Mutational analysis of an antibody Fv designed against a DUF3467 protein

The target was a DUF3467 domain-containing protein from Cytophagales. Its modelled binding site comprised two helical stretches, distant in sequence, and a short loop.

Target sequence: MKVIFKPEGGFGFFPGLNKPLELSCDNLPEPEAHHLQELLNDACFFDLPSQSPESSRGADQKHYTIQVEDNGQAHSVAFSDTDANAALQNLVSYLSKKQQESRSGL

Starting Fv sequences: VH: EVQLVQSGAEVKKPGSSVKVSCKASGYTFTSYYIHWVRQAPGQGLEWIGEIFPATGSTKYNQKFKDRATLTVDKSTSTAYMELSSLRSEDTAVYYCARLDTYELIFAFDVWGQGTLVTVSS VL: DIQMTQSPSSVSASVGDRVTITCKASQSIGNYLAWYQQKPGKSPKLLIYKANTLQSGVPSRFSDSGSGTDFTLTISSLQPEDFATYFCQQSYSRPYTFGGGTKVEIK

The two are predicted to dock like this:
Amino acid sequence: MKVIFKPEGGFGFFPGLNKPLELSCDNLPEPEAHHLQELLNDACFFDLPSQSPESSRGADQKHYTIQVEDNGQAHSVAFSDTDANAALQNLVSYLSKKQQESRSGL
Amino acid sequence: EVQLVQSGAEVKKPGSSVKVSCKASGYTFTSYYIHWVRQAPGQGLEWIGEIFPATGSTKYNQKFKDRATLTVDKSTSTAYMELSSLRSEDTAVYYCARLDTYELIFAFDVWGQGTLVTVSS
Amino acid sequence: DIQMTQSPSSVSASVGDRVTITCKASQSIGNYLAWYQQKPGKSPKLLIYKANTLQSGVPSRFSDSGSGTDFTLTISSLQPEDFATYFCQQSYSRPYTFGGGTKVEIK
């Protein structure tokens, strides 16, 4: 399973300096890979509509694109932080922390 | 204040079942795994299994797979461990513990106080 | 299952001594190792996670070195409150497994 996470917008965002996070679950320890799967299941991620609510985006509004490729199935969801339910917020929180960890080399 | 508070000590006969509760407070219950670990008197720690409260998904140590059942009640922020077909060697202190995957710790950062289960004739 | 072999099983030491405890995994666990302290009649307390990160509120006299399969907990200057049993634990793969424990006793 491969996950691509792309946060955009919000205060202090710099598009040219913000690379997407790319995770391969084959490169994660079993507990992390399992946790990521539980977060996706809680969100019902593959049942979420593929949306592009571009017309409602403000310059200071945080928004996210998450793409998941699993067993030949691919799905991509775009949403704002104001549209995210609790499950999506938990998924974003995990991916944001992984991205910060990747950037710091920690 | 983050706490896990467990039900009181129990004395059981061989062949019976026990259900231990673990009430969580001070954090978002559905965001963290609850694990169960036991310690026989004077012995080390043995992992029983885990549950993710948001989904109810469980994983068990193979040793306990046929006898242990982990559940949650999200409305009361309470986790439960039931162990059936009790034997004398099941006499132990049973702990619930929170695994912190939210801050990427992947360790048991909060433990319940433990529940002594004694199995004797 | 990943076996965690901890040694020694006990150590007799005095206040101010340097104490080292070793933990060996039967296969690589990366840095997914934690150390716990347990006092008699109490639940375990997390000291170190991710092999080298001190939990908040843990004194700096506690440290870990190692990665992969070989890990060492060090107490640089033993204090009266450090007499306890110490356990290592891997969180790399299920089932999670613990070392057999090391009892640190007053000499």

All structures were modelled, and every effect on binding described here came from a calculation on the interface rather than from an experiment. Residues are numbered sequentially along each chain. Each design was built from and compared with the parent, meaning the best design up to that point, and mutations were carried forward only where stated.

The first design combined heavy-chain Phe106Lys in CDR-H3 with light-chain Tyr96Val in CDR-L3. The phenylalanine had rested against target Pro31 and Glu32, and the tyrosine against the same proline. Predicted affinity decreased sharply, and the complex could not be modelled reliably. Stripping two aromatic rings from around the proline was a plausible cause, although their contributions could not be separated.

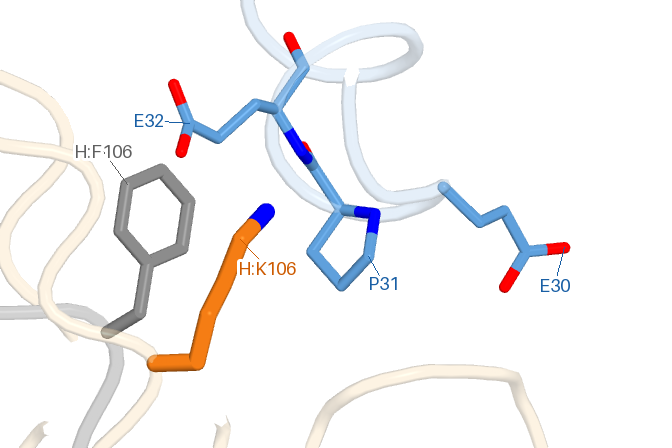
Heavy-chain Phe106Lys overlaid on the parent's pose, with the old side chain in gray, the new one in orange and target Glu30, Pro31 and Glu32 in blue. Here and below, any dashes link polar atoms that lie close in one sampled model; the description keeps to bonds found in a majority of the models.

Light-chain Gly30Arg changed a CDR-L1 residue that had made no consistent contact with the target. Predicted affinity was essentially unchanged. The arginine reached target Pro29, but heavy-chain Tyr102 and Phe106 lost their packing against target Lys97 and Pro31, respectively, which may have offset the added contact.

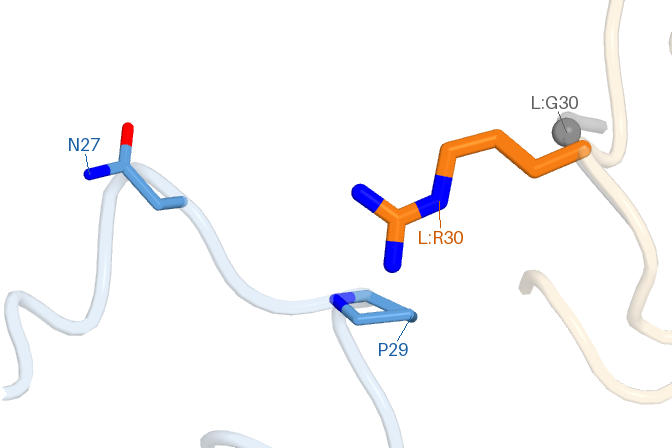
Light-chain Gly30Arg with target Asn27 and Pro29.

Light-chain Arg94Lys replaced a CDR-L3 residue that lay against target His34 and hydrogen-bonded through its backbone to target Glu30. This design was predicted to bind much more weakly. No dependable binding geometry emerged. Because lysine preserved the charge, the position probably relied on the reach or flat surface of the guanidinium group.

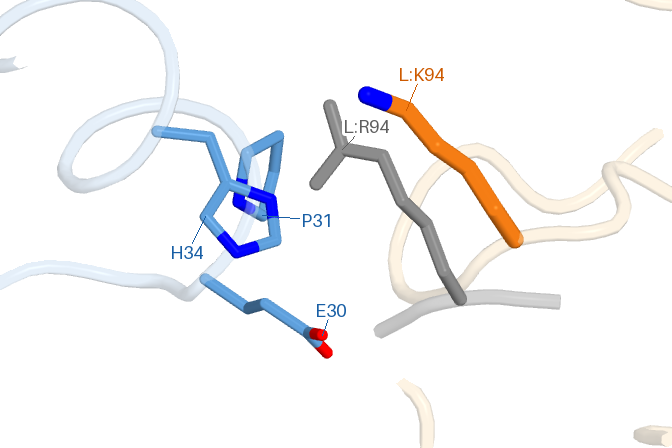
Light-chain Arg94Lys with target Glu30, Pro31 and His34.

Heavy-chain Phe106Trp was then paired with light-chain Gly30Arg. The phenylalanine had touched target Pro31 and Glu32, while the glycine had no regular partner. The design came out far ahead in the prediction and became the parent, with both mutations retained. Tryptophan kept both contacts and extended to target His35, and arginine met target Pro29 and hydrogen-bonded to the backbone of target Asn27. Heavy-chain Tyr102 again lost its packing against target Lys97. Since Gly30Arg alone had been neutral, the larger aromatic surface of tryptophan probably supplied most of the gain, possibly in cooperation with the arginine.

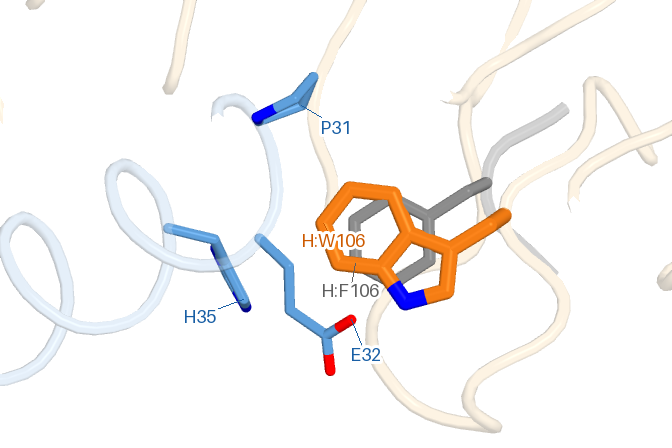
Heavy-chain Phe106Trp with target Pro31, Glu32 and His35.

In CDR-H2, heavy-chain Phe52Asn and Thr55Tyr were introduced together. The phenylalanine had covered target His35 and Glu38, and the threonine had hydrogen-bonded to that glutamate and touched target Asp42. The result was a poorer predicted binder. Asparagine formed a hydrogen bond to target Glu38, while tyrosine lay against target Asn41 and Asp42, bonding to both backbones and to the aspartate side chain. Light-chain Arg94 also gained a backbone hydrogen bond to target Glu30. These polar interactions, which must compete with water, may not have repaid the lost aromatic packing, but neither mutation was tested alone.

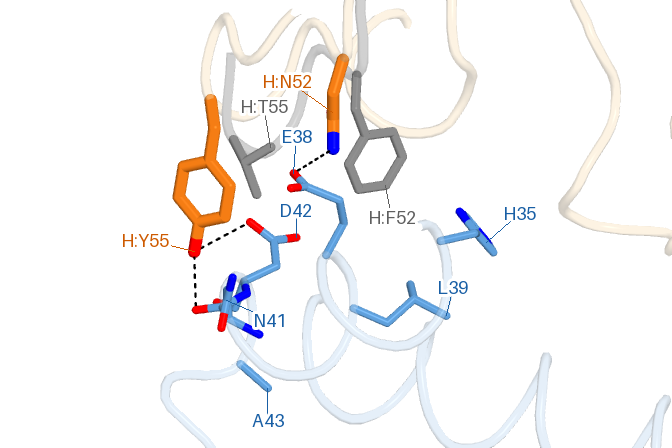
Heavy-chain Phe52Asn and Thr55Tyr with target His35, Glu38, Leu39, Asn41, Asp42 and Ala43.

Heavy-chain Trp106Arg was combined with light-chain Tyr92Arg. The tryptophan had spanned target Pro31, Glu32 and His35, and the tyrosine had sat against target Pro29. Predicted affinity decreased greatly, leaving the placement of the Fv uncertain. As in the first design, the exchange of two rings for other side chains suggested that this proline-containing surface favored aromatic partners, despite its nearby acidic residues.

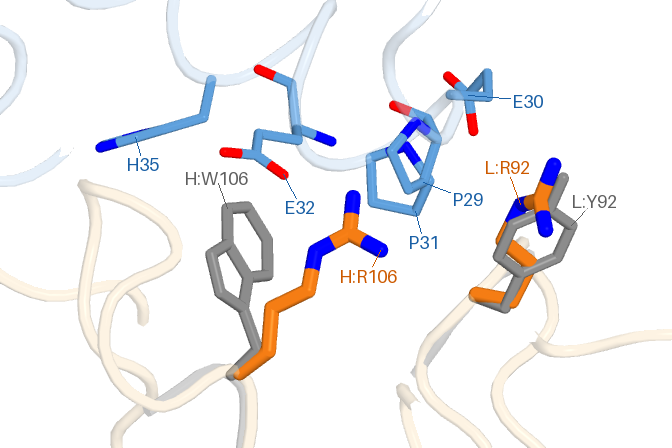
Heavy-chain Trp106Arg and light-chain Tyr92Arg overlaid on the parent's pose, with target Pro29, Glu30, Pro31, Glu32 and His35.

Heavy-chain Ser57Tyr enlarged a CDR-H2 residue that had only grazed target His34 and Glu38. The design came out behind in the prediction. Tyrosine made fuller contact with both residues, and light-chain Arg94 gained a backbone hydrogen bond to target Glu30, but heavy-chain Lys59 lost contact with target His34. The ring may have crowded its neighbor, although the contacts did not clearly explain the decrease.

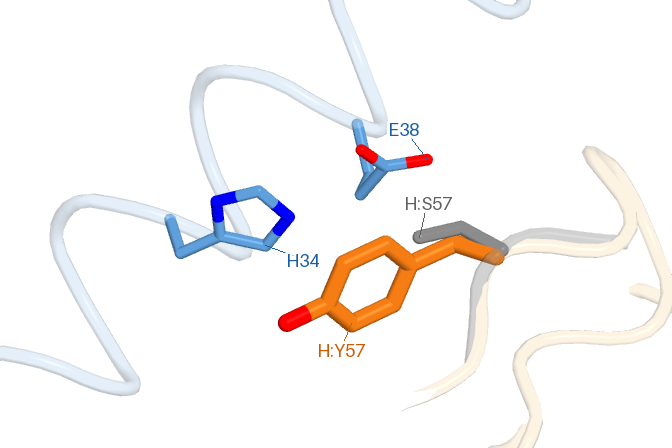
Heavy-chain Ser57Tyr with target His34 and Glu38.

The next design carried heavy-chain Phe52Gln and light-chain Tyr32Phe. The original phenylalanine had contacted target His35 and Glu38, while the tyrosine had leaned on target Pro29 and hydrogen-bonded to target Glu32. This was a much poorer predicted binder, for which no reliable complex was obtained. Loss of the heavy-chain ring, the light-chain hydroxyl or both could have been responsible.

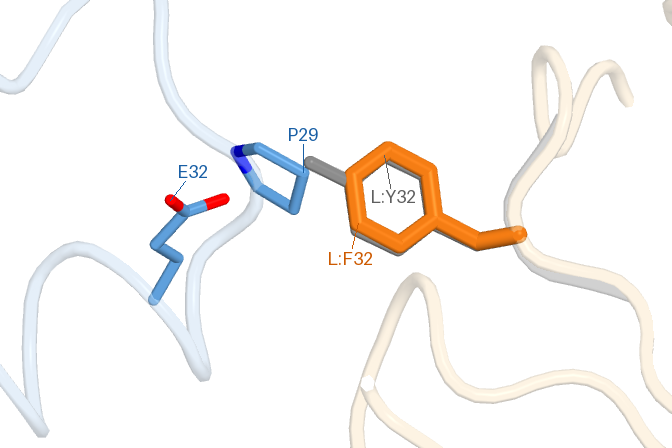
Light-chain Tyr32Phe overlaid on the parent's pose, with target Pro29 and Glu32.

Heavy-chain Leu104Asp altered a CDR-H3 residue nestled among target Tyr94, Lys97, Lys98 and Glu101. The design was predicted to bind far more weakly, and its contacts could not be assigned with confidence. Although two lysines might seem to invite an acid, their hydrocarbon stems and the tyrosine ring probably formed a nonpolar seat ill suited to a carboxylate.

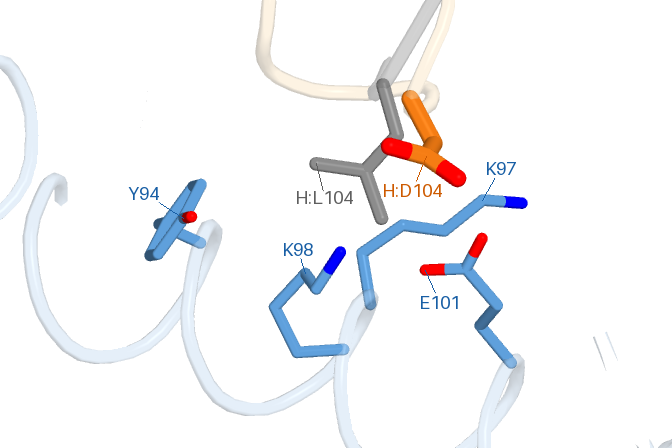
Heavy-chain Leu104Asp with target Tyr94, Lys97, Lys98 and Glu101.

Heavy-chain Leu104Glu placed a longer acid where leucine had touched those same target residues. It came out far behind the parent in the prediction, again without a well-defined pose. The extra methylene did not rescue the design, consistent with a cost for burying charge at this position.

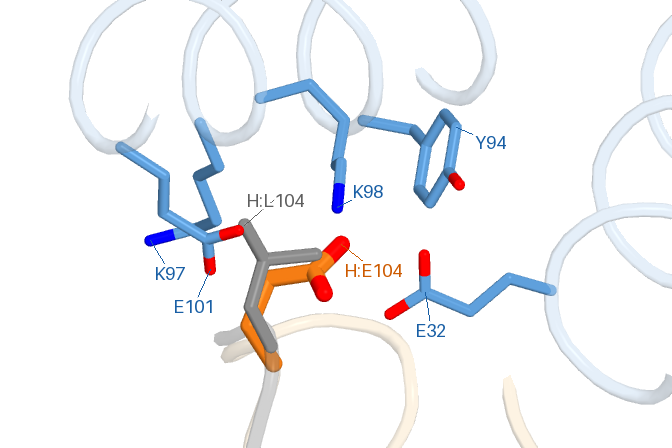
Heavy-chain Leu104Glu with target Glu32, Tyr94, Lys97, Lys98 and Glu101.

Heavy-chain Lys59Asn accompanied light-chain Tyr32Trp. The lysine had lain against target His34, and the tyrosine had contacted target Pro29 and hydrogen-bonded to target Glu32. A large decrease in predicted affinity followed, and the binding mode was unresolved. Both replacements tried for light-chain Tyr32 removed its hydroxyl, suggesting that the hydrogen bond mattered, but each was confounded by a second mutation.

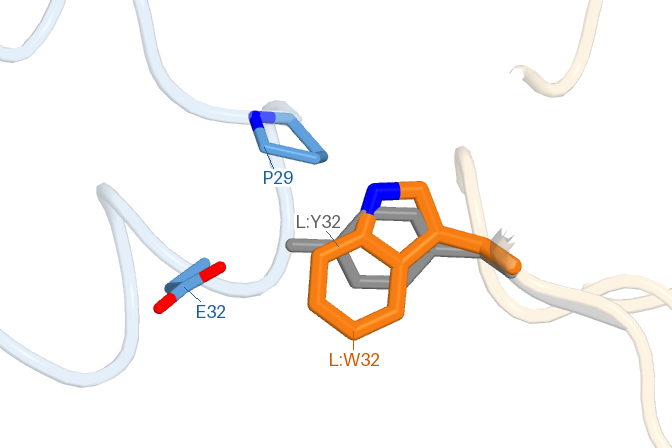
Light-chain Tyr32Trp overlaid on the parent's pose, with target Pro29 and Glu32.

Light-chain Arg94Trp replaced an arginine that, in this parent, formed a salt bridge with target Glu30 and touched target Pro31 and His34. The design was predicted to bind more tightly and became the parent. Tryptophan packed against all three residues, while target His34 gained a hydrogen bond with heavy-chain Ser57 and lost contact with heavy-chain Lys59. A broad, flat side chain appeared more valuable here than positive charge, in keeping with the Arg94Lys result.

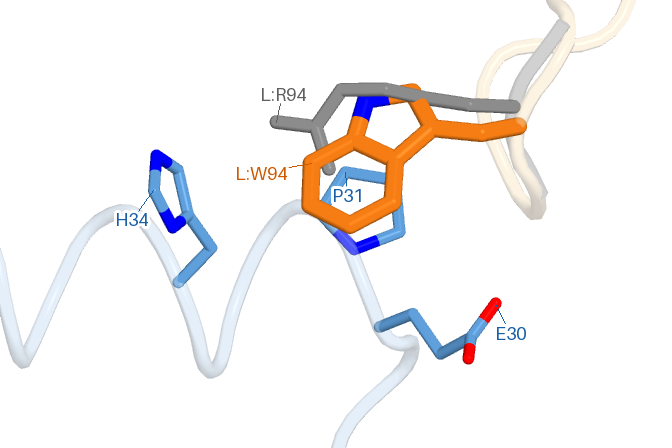
Light-chain Arg94Trp with target Glu30, Pro31 and His34.

Heavy-chain Tyr33Glu changed a CDR-H1 residue that both touched and hydrogen-bonded to target His35. Predicted affinity increased, and the mutation was carried forward. Glutamate preserved both interactions. Elsewhere, heavy-chain Thr30 gained a backbone hydrogen bond to target Asn90, heavy-chain Phe52 reached target Leu39, and the backbone hydrogen bond of heavy-chain Tyr102 shifted from target Lys97 to Ser93. Heavy-chain Thr55 lost its packing against target Glu38. The carboxylate may have been a stronger acceptor for the histidine, or the smaller side chain may have let neighboring loops settle differently.

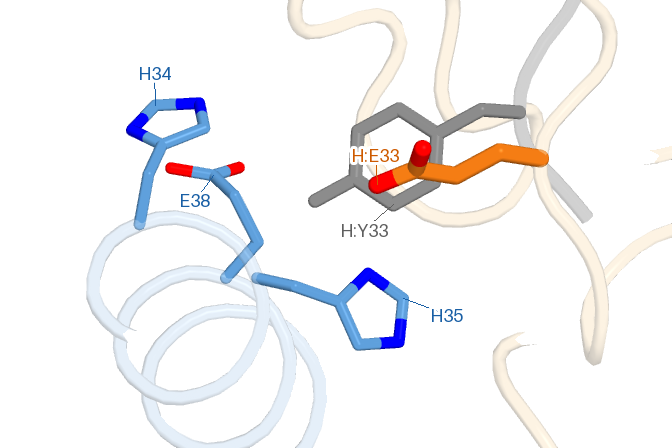
Heavy-chain Tyr33Glu with target His34, His35 and Glu38.

Heavy-chain Ala54Pro modified a CDR-H2 residue lying against target Asp42. The design came out about level with the parent in the prediction and was not retained. Proline made the same contact, suggesting that the loop tolerated the added rigidity without benefiting from it.

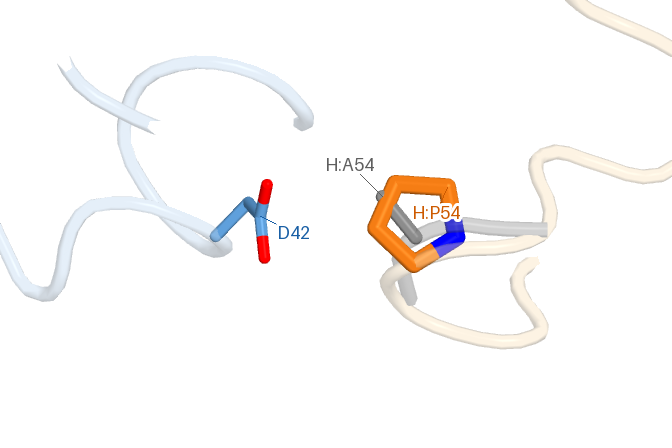
Heavy-chain Ala54Pro with target Asp42.

Light-chain Trp94Lys replaced the ring covering target Glu30, Pro31 and His34. Predicted affinity decreased steeply. Lysine kept only the proline contact, and target His34 traded its hydrogen bond with heavy-chain Ser57 for renewed contact with heavy-chain Lys59. Lysine had now fallen far behind both arginine and tryptophan, probably because its narrow, flexible chain covered too little of this patch.

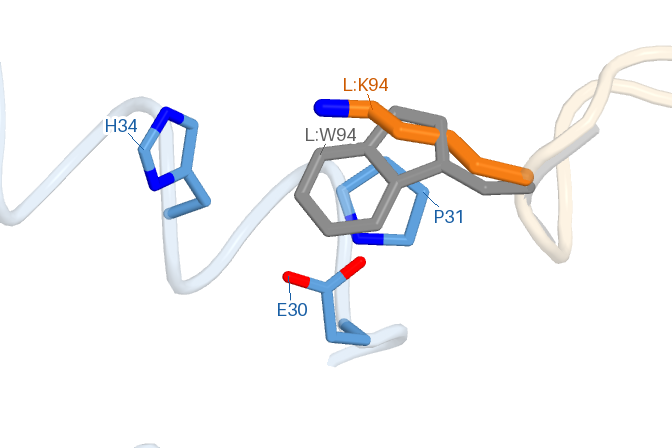
Light-chain Trp94Lys with target Glu30, Pro31 and His34.

Light-chain Arg30Gln and Trp94Val were made together. The arginine had touched target Pro29 and hydrogen-bonded to the backbone of target Asn27, and the tryptophan had covered target Glu30, Pro31 and His34. The design was predicted to bind more weakly. Glutamine found no lasting partner, and valine merely brushed target Glu30 and Pro31. Heavy-chain Thr30, Ser57 and Tyr102 lost hydrogen bonds to the target, while heavy-chain Lys59 returned to target His34. Reduced coverage was the likely cause, though it could not be apportioned between the mutations.

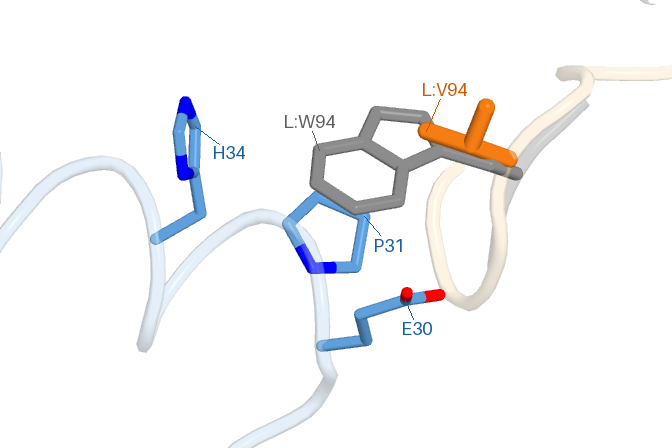
Light-chain Trp94Val with target Glu30, Pro31 and His34.

Light-chain Ser93Gly removed a CDR-L3 side chain at a position in marginal contact with target Pro31. The design was predicted to bind about as tightly as the parent, which was kept. Glycine made similarly faint contact, implying that the serine side chain contributed little.

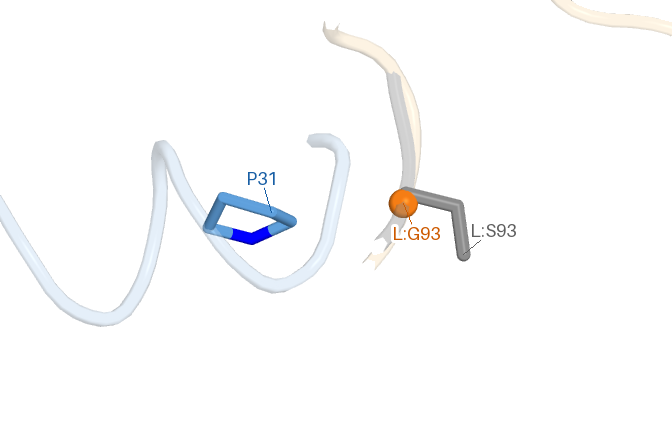
Light-chain Ser93Gly with target Pro31.

Light-chain Tyr92His exchanged the ring resting on target Pro29 for a smaller one. Predicted affinity showed no clear change, and the tyrosine was retained. Histidine maintained the contact, so either ring appeared sufficient to face the proline.

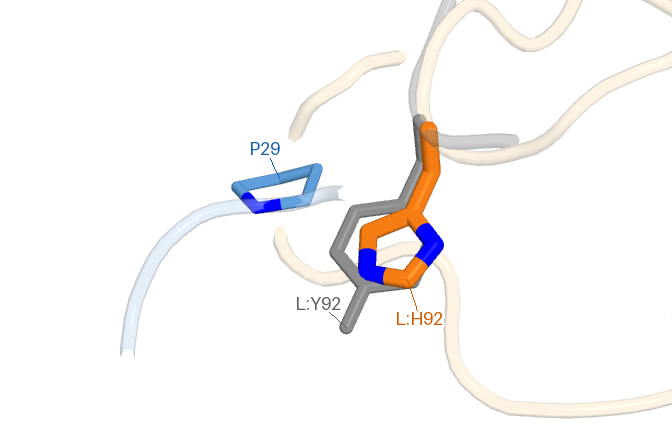
Light-chain Tyr92His with target Pro29.

The best design overall carried heavy-chain Tyr33Glu and Phe106Trp together with light-chain Gly30Arg and Arg94Trp. It was predicted to bind much more tightly than the starting Fv, and its interface was modelled with confidence.

Final Fv sequences: VH: EVQLVQSGAEVKKPGSSVKVSCKASGYTFTSYEIHWVRQAPGQGLEWIGEIFPATGSTKYNQKFKDRATLTVDKSTSTAYMELSSLRSEDTAVYYCARLDTYELIWAFDVWGQGTLVTVSS VL: DIQMTQSPSSVSASVGDRVTITCKASQSIRNYLAWYQQKPGKSPKLLIYKANTLQSGVPSRFSDSGSGTDFTLTISSLQPEDFATYFCQQSYSWPYTFGGGTKVEIK

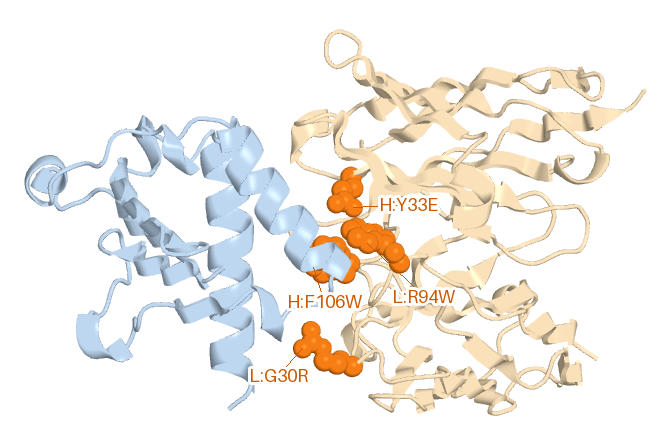
The final complex, with the target in pale blue, the Fv in pale orange and side chains differing from the start as orange spheres.

Taken together, the predictions favored broad aromatic coverage of the target from Pro29 to His35. Tryptophan was the best residue tried at heavy-chain 106 and light-chain 94, and light-chain tyrosines 32, 92 and 96 supplied further rings against the two target prolines, with histidine an adequate substitute at light-chain 92. On the other helical stretch, nonpolar leucine at heavy-chain 104 was strongly preferred to either acid beside target Tyr94, Lys97 and Lys98.

Charge was favored only in particular places. Glutamate outperformed tyrosine at heavy-chain 33, facing target His35, whereas light-chain Arg30 offered no predicted benefit alone. The final model also contained salt bridges from heavy-chain Glu103 to target Lys97 and from light-chain Lys50 to target Glu101, neither of which was tested by mutation.

The predictions argued most directly against acids at heavy-chain 104, lysine at light-chain 94 and, less strongly, tyrosine at heavy-chain 57. With less certainty, because the evidence came from paired mutations, they favored keeping heavy-chain Phe52 and light-chain Tyr32 and avoiding basic residues at heavy-chain 106.